Interviewer: A tyrosine on one of the target's helices sits amid the site, with three binder side chains against it. The target is a DUF3072 domain-containing protein: MEDSRAKPDANVEKDPDEWVSGDDPMTPSQASYLKTLCEQAEDQESFADNLSKAEASKRIDALRAKLKL

The starting design is a 77-residue minibinder: SPAIAELLRLARQSMINPQKREVYEASKRVRREVVGKSRRLFAHLSYFIEEYEGAGGPSDARFRDLLKTLIILLRRQ

Modelled complex:
Amino acid sequence: MEDSRAKPDANVEKDPDEWVSGDDPMTPSQASYLKTLCEQAEDQESFADNLSKAEASKRIDALRAKLKL
Amino acid sequence: SPAIAELLRLARQSMINPQKREVYEASKRVRREVVGKSRRLFAHLSYFIEEYEGAGGPSDARFRDLLKTLIILLRRQ
């Protein structure tokens, strides 16, 4: 049973179908950016080839914060 | 570079009054210009462009967050 729900008002950027998209493999753009950020942060442990879109997004955001970007 | 200067100007204006379409179009031009020259700027632009083209595009808050990084990277050019 699916009990998925996006907040309809302030964060209405995703619907249940886009949650499935978050589980899709990260895109080439995400991979390239994450790899570049990992290298510049000297944190290759944060890179992996088989991340989901959602996980790649989270790691990218964390590295941007670490690099003060 | 006139394209980089234009994008920086648009990005700064968009921190106050978002011009998402204009920033998007200028971002595509700069991305083409910097391919092979500036890896981090190219990668950030590609990431931003992809997010803009996704369903619904970024929220205003997310857009401004990505612009802050863009401005930093453009100033370093």

What kind of evidence do we have?

Designer: Every structure and outcome here is a computed view of the interface, with nothing measured in a lab. The binder meets the target through helices 3 and 4, and each variant is built on and compared with the incumbent, the best design so far.

Interviewer: Does R40->D/Y47->L disrupt association with the target?

Designer: Yes, severely, in the prediction. Binder R40 lies against target T36, Q40 and L69, hydrogen-bonding to Q40, while binder Y47 rests on target Q30, Y33 and I60. With both shortened, no reliable pose emerges, and neither mutation can be blamed alone.

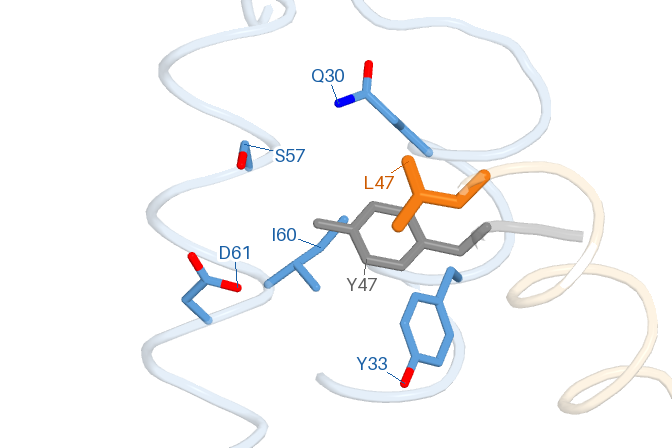
Y47->L beside target Q30, Y33 and I60, with the old side chain gray, the new one orange and target residues blue. Dashes in these pictures mark polar contacts in a single prediction; a bond that most other predictions lack is treated as absent in the text.

Interviewer: Should R39->N/D65->E be avoided?

Designer: Yes, predicted binding drops sharply. Binder R39 forms a salt bridge with target E39 and a hydrogen bond with T36, and binder D65 pairs with target R64. The variant cannot be placed with confidence; the lost charge, the longer acid or both may be responsible.

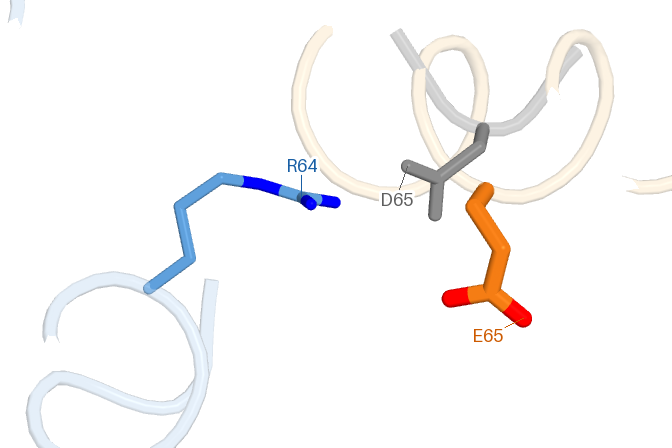
D65->E beside target R64.

Interviewer: Would R62->I compromise the binder's hold?

Designer: Yes, the modelled hold is far weaker, with no dependable pose. Binder R62 forms a salt bridge with target D61, which isoleucine cannot do. That pairing apparently outweighs any repulsion from target R64 nearby.

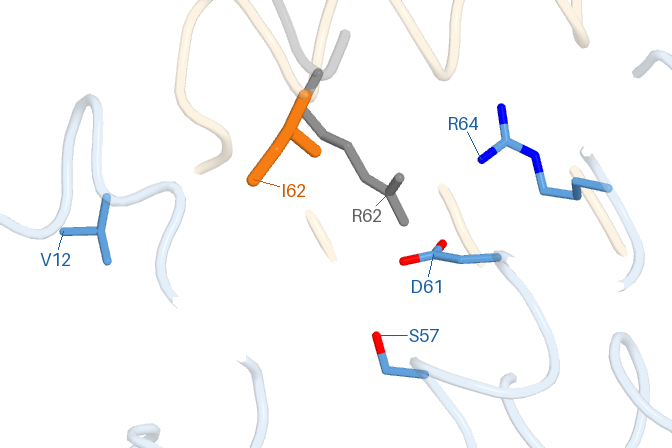
R62->I near target S57, D61 and R64.

Interviewer: What happens to binding with A55->P?

Designer: It is predicted to improve, making this the incumbent. This loop position grazes target E18 before and D17 after. Binder E50 gains contact with target S29, while hydrogen bonds vanish between binder R40 and target Q40, and between binder T69 and the target's L69 backbone. Proline may stiffen the loop, but the contacts don't explain the gain.

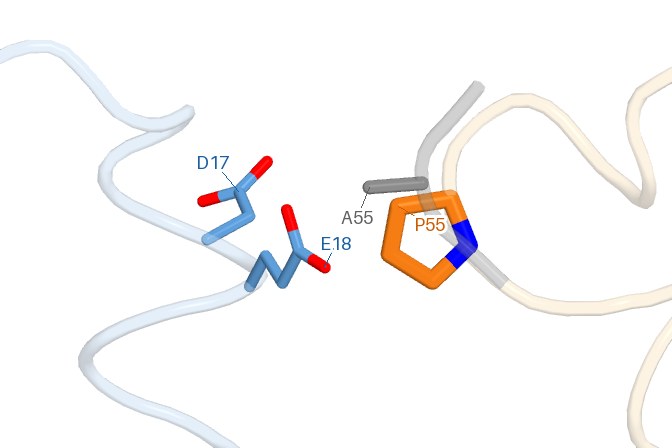
A55->P near target D17 and E18.

Interviewer: Could A43->W/E50->T boost binding?

Designer: No, expected binding falls steeply, and the pose becomes uncertain. Binder A43 sits against target Y33, and binder E50 hydrogen-bonds to target T27. Tryptophan may crowd the tyrosine, and threonine gives up charge and reach, but their effects can't be separated.

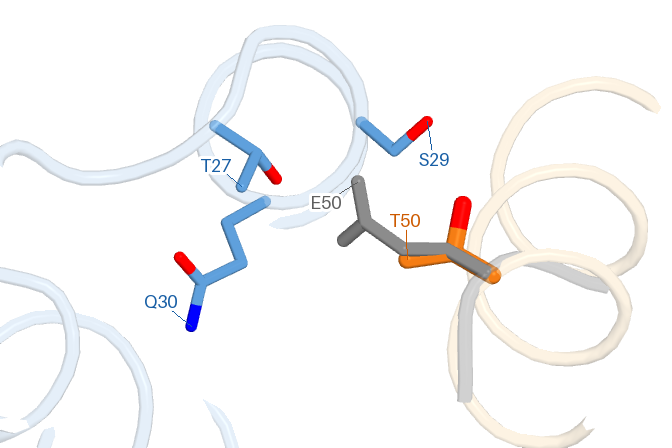
E50->T laid onto the earlier pose, with target T27, S29 and Q30.

Interviewer: Does R40->E/Y52->L hurt or help?

Designer: It helps predicted binding, and both mutations join the incumbent. Binder R40 touches target T36 and Q40; the glutamate touches only Q40 but hydrogen-bonds to it, as suits an acid facing an amide. Binder E50 loses contact with target S29. Binder position 52 has no lasting target contact either way, yet it may share the credit.

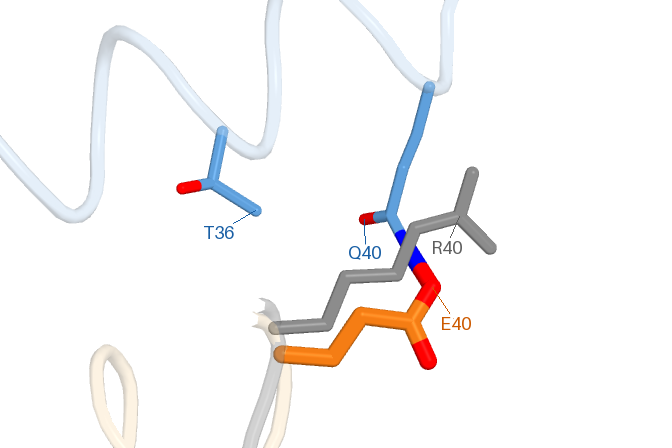
R40->E beside target T36 and Q40.

Interviewer: Does Y47->S disrupt association?

Designer: Yes, modelled association suffers greatly, leaving no trustworthy pose. The binder's tyrosine spans target Q30, Y33 and I60, and serine is probably too small to cover that surface.

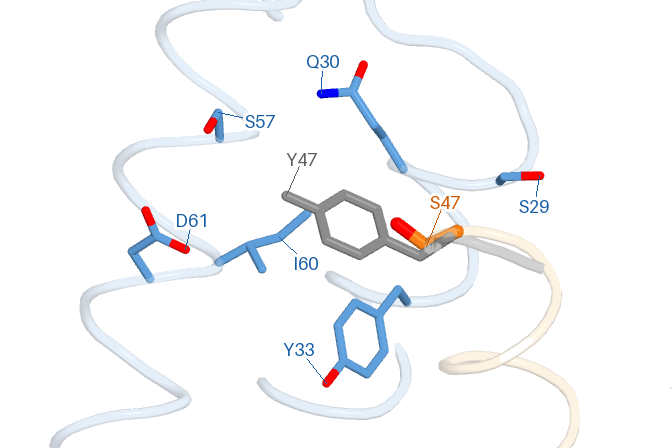
Y47->S laid onto the earlier pose, with target Q30, Y33 and I60.

Interviewer: Should R62->L/R76->Q be avoided?

Designer: Yes, computed binding plunges, and no clear pose remains. Binder R76 only brushes target L69, whereas binder R62 pairs with target D61. Given the isoleucine result, I suspect the lost salt bridge, though this variant doesn't isolate it.

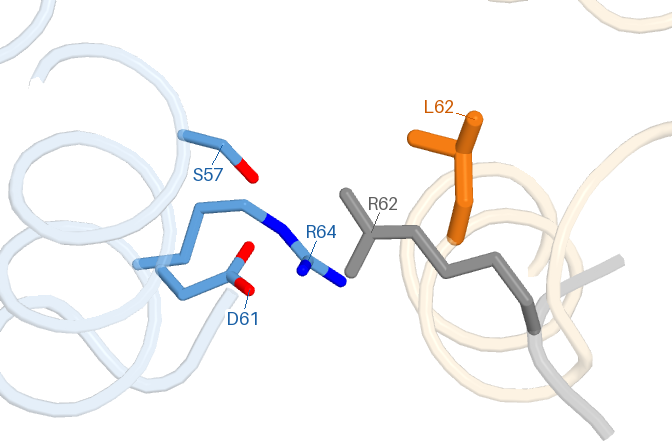
R62->L laid onto the earlier pose, with target S57, D61 and R64.

Interviewer: Would R39->H/T69->W compromise the hold?

Designer: Yes, badly, according to the prediction, which offers no firm placement. Histidine is unlikely to keep binder R39's salt bridge to target E39. Binder T69 hydrogen-bonds to target R64 and nestles against target L69, where tryptophan may not fit. Either could matter.

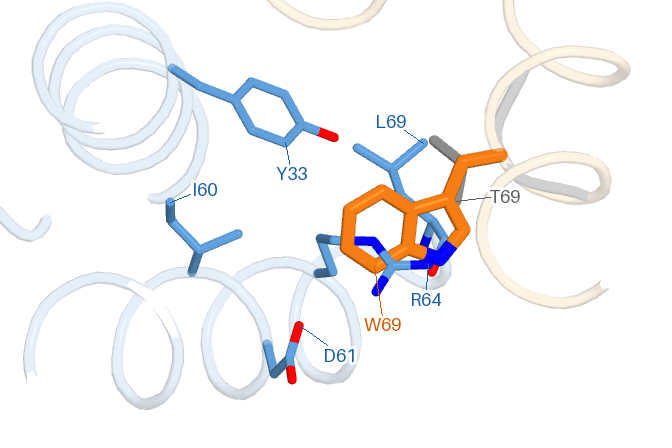
T69->W laid onto the earlier pose, with target Y33, R64 and L69.

Interviewer: What happens when the binder carries D65->V/T69->Y?

Designer: Predicted binding deteriorates drastically, without a credible pose. Binder D65 and T69 both engage target R64. Valine removes the countercharge and tyrosine adds bulk, so together they plausibly leave that arginine poorly partnered.

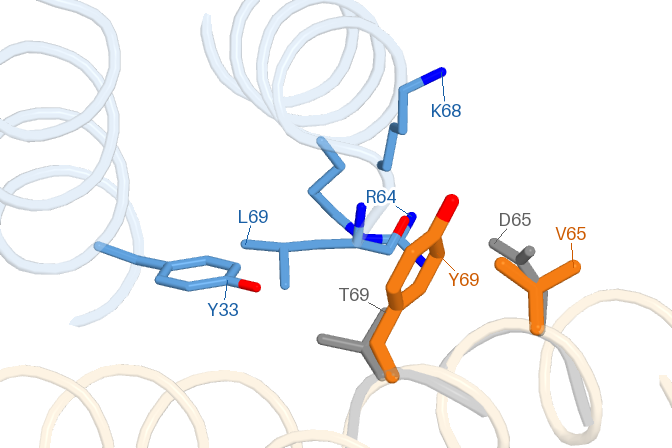
D65->V/T69->Y laid onto the earlier pose, with target Y33, R64, K68 and L69.

Interviewer: Could Y47->K/I72->V boost binding?

Designer: No, it is expected to weaken binding greatly, and the pose is unresolved. Lysine replaces the ring lying on target Q30, Y33 and I60 with a flexible, charged chain. Valine trims binder I72, which leans on target L69, and may add to the loss.

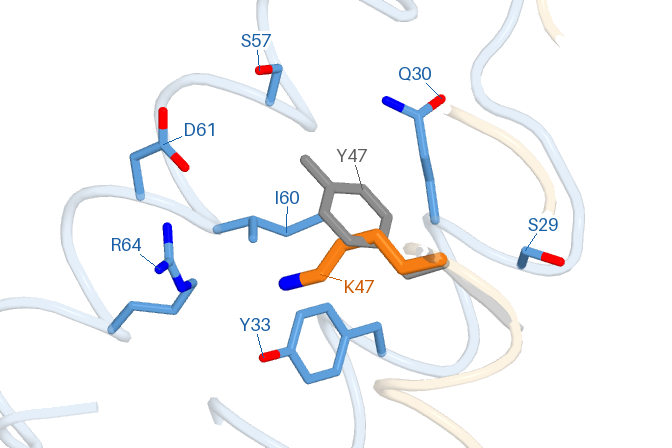
Y47->K laid onto the earlier pose, with target Q30, Y33 and I60.

Interviewer: Does A43->F hurt or help?

Designer: It hurts predicted binding. Alanine touches target Y33; phenylalanine also reaches S32 and T36, and the pose shifts. The ring may push the binder out of a better fit, so wider contact needn't be an advantage.

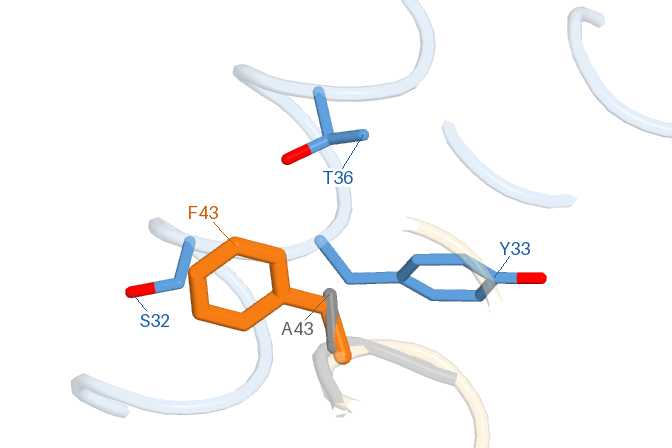
A43->F beside target S32, Y33 and T36.

Interviewer: Does E50->N disrupt association?

Designer: Yes, modelled association weakens. Glutamate touches and hydrogen-bonds to target T27, while asparagine merely rests against S29. Binder A43 gains contact with target T36, apparently too little to offset losing a charged hydrogen-bond acceptor.

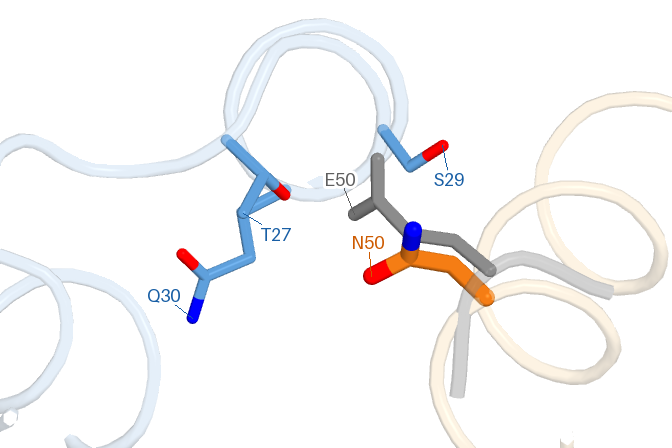
E50->N beside target T27, S29 and Q30.

Interviewer: Should Q19->R be avoided?

Designer: Not necessarily; it's predicted to be neutral, so the incumbent stays. The pose moves, but neither side chain at this binder loop position keeps contact with the target.

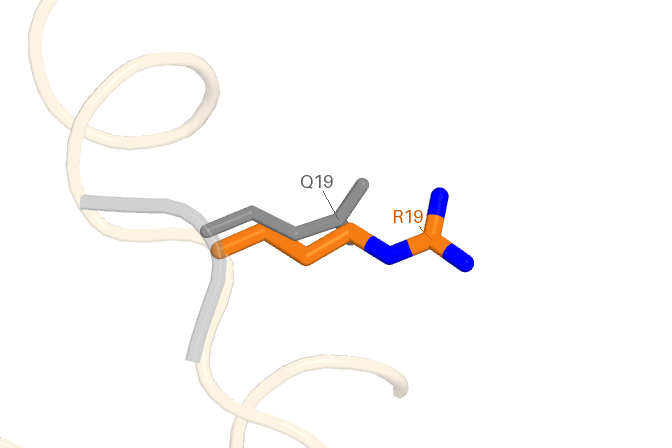
Q19->R, with no target residue close enough to draw.

Interviewer: Would Q13->E compromise the hold?

Designer: Unlikely; the computed hold is about the same, and the mutation isn't kept. The binder settles differently, but this helix 1 position has no consistent target partner before or after.

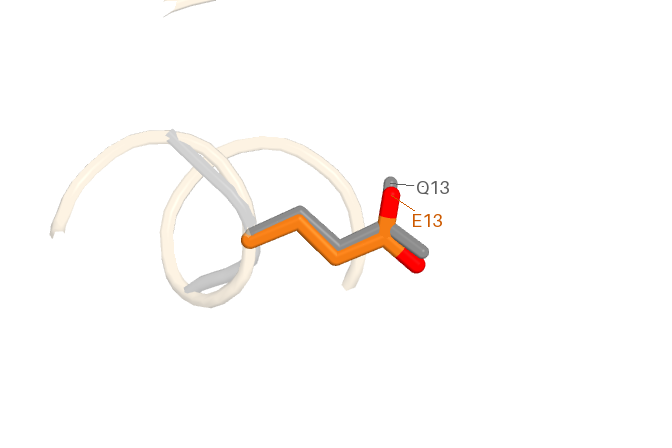
Q13->E, with the old binder laid onto the new pose and no target residue in range.

Interviewer: What happens to binding with L73->Y?

Designer: It is expected to stay level, and the incumbent stands. Leucine skims target L69. Tyrosine hydrogen-bonds to target Q40, but binder E40 loses its own bond to that residue, so the exchange may cancel out.

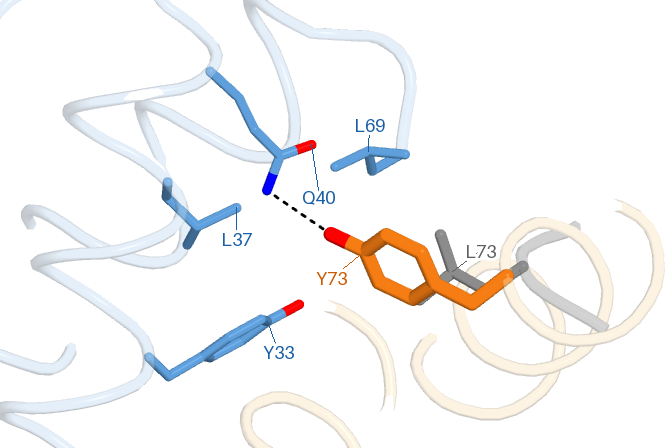
L73->Y near target Y33, L37, Q40 and L69.

Interviewer: Could P2->F/E50->D boost binding?

Designer: No, predicted binding stays level, and neither is carried forward. Binder position 2 makes no persistent target contact. In a shifted pose, aspartate hydrogen-bonds to target S29 instead of T27. Set beside asparagine, this suggests the acid matters more than its length, although the second mutation clouds the comparison.

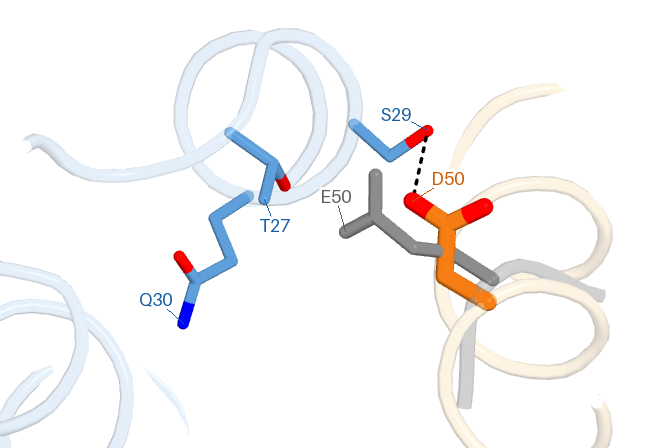
E50->D beside target T27, S29 and Q30.

Interviewer: Does H44->F hurt or help?

Designer: It helps in the prediction and becomes the incumbent. Histidine both touches and hydrogen-bonds to target Y33. Phenylalanine keeps only the packing, and binder E40 gains contact with target T36. A nonpolar ring may suit the tyrosine well enough to repay the lost bond.

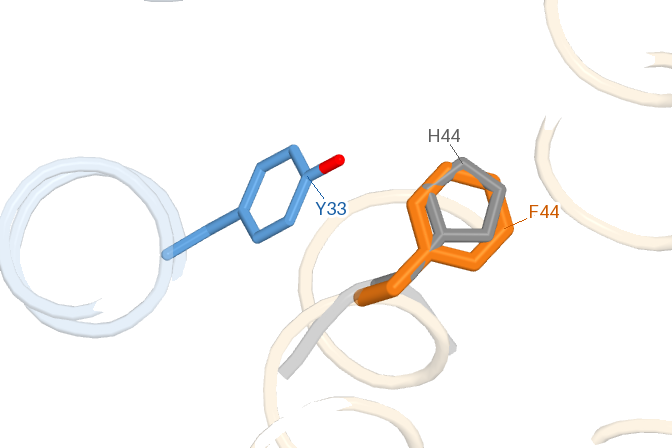
H44->F beside target Y33.

Interviewer: Does I16->P disrupt association?

Designer: No, modelled association is essentially unaffected, and the incumbent remains. Proline can disturb a helix, but neither residue at this helix 1 position steadily engages the target.

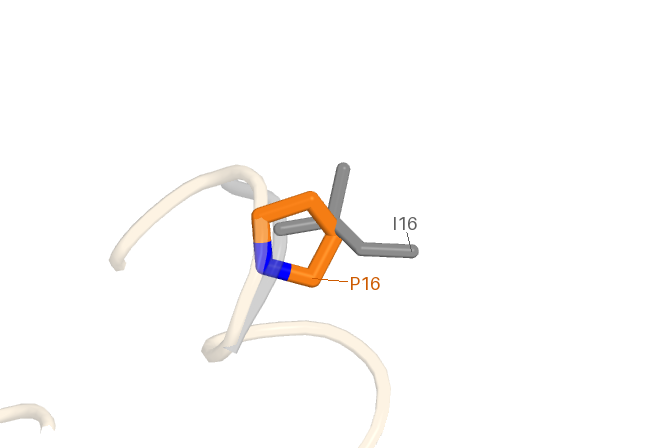
I16->P, with the old binder laid onto the new pose and no target residue in range.

Interviewer: Which design ranks best overall?

Designer: The one carrying R40->E/H44->F/Y52->L/A55->P, which ranks far above the start and has a confidently predicted interface: SPAIAELLRLARQSMINPQKREVYEASKRVRREVVGKSRELFAFLSYFIEELEGPGGPSDARFRDLLKTLIILLRRQ

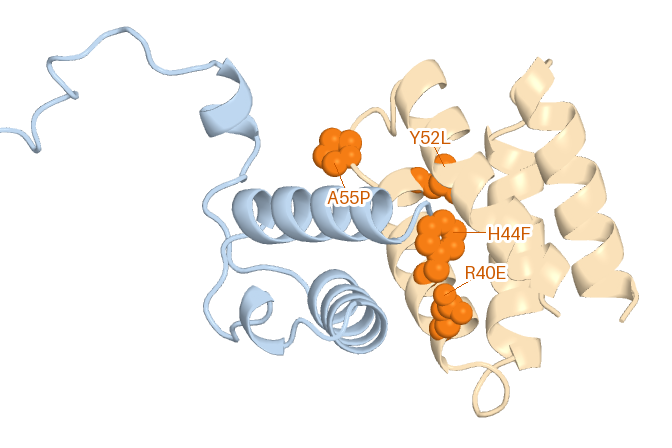
The whole final complex, target pale blue and binder pale orange, with side chains that differ from the start as orange spheres.

Interviewer: What does this target want from a binder?

Designer: The predictions favor surrounding target Y33 with a small residue at binder position 43, phenylalanine at 44 and tyrosine at 47. Around that core, they favor arginine at 62 for target D61, an acid at 50 for target T27 or S29, and proline in the loop at 55.

The best design also pairs binder R39 with target E39, binder E40 with target Q40, binder D65 and T69 with target R64, and binder I72 with target L69, though no variant isolates those positions. The predictions argue against adding bulk at binder position 43, shrinking the ring at 47 to a small side chain, or removing the charge at 50 or 62.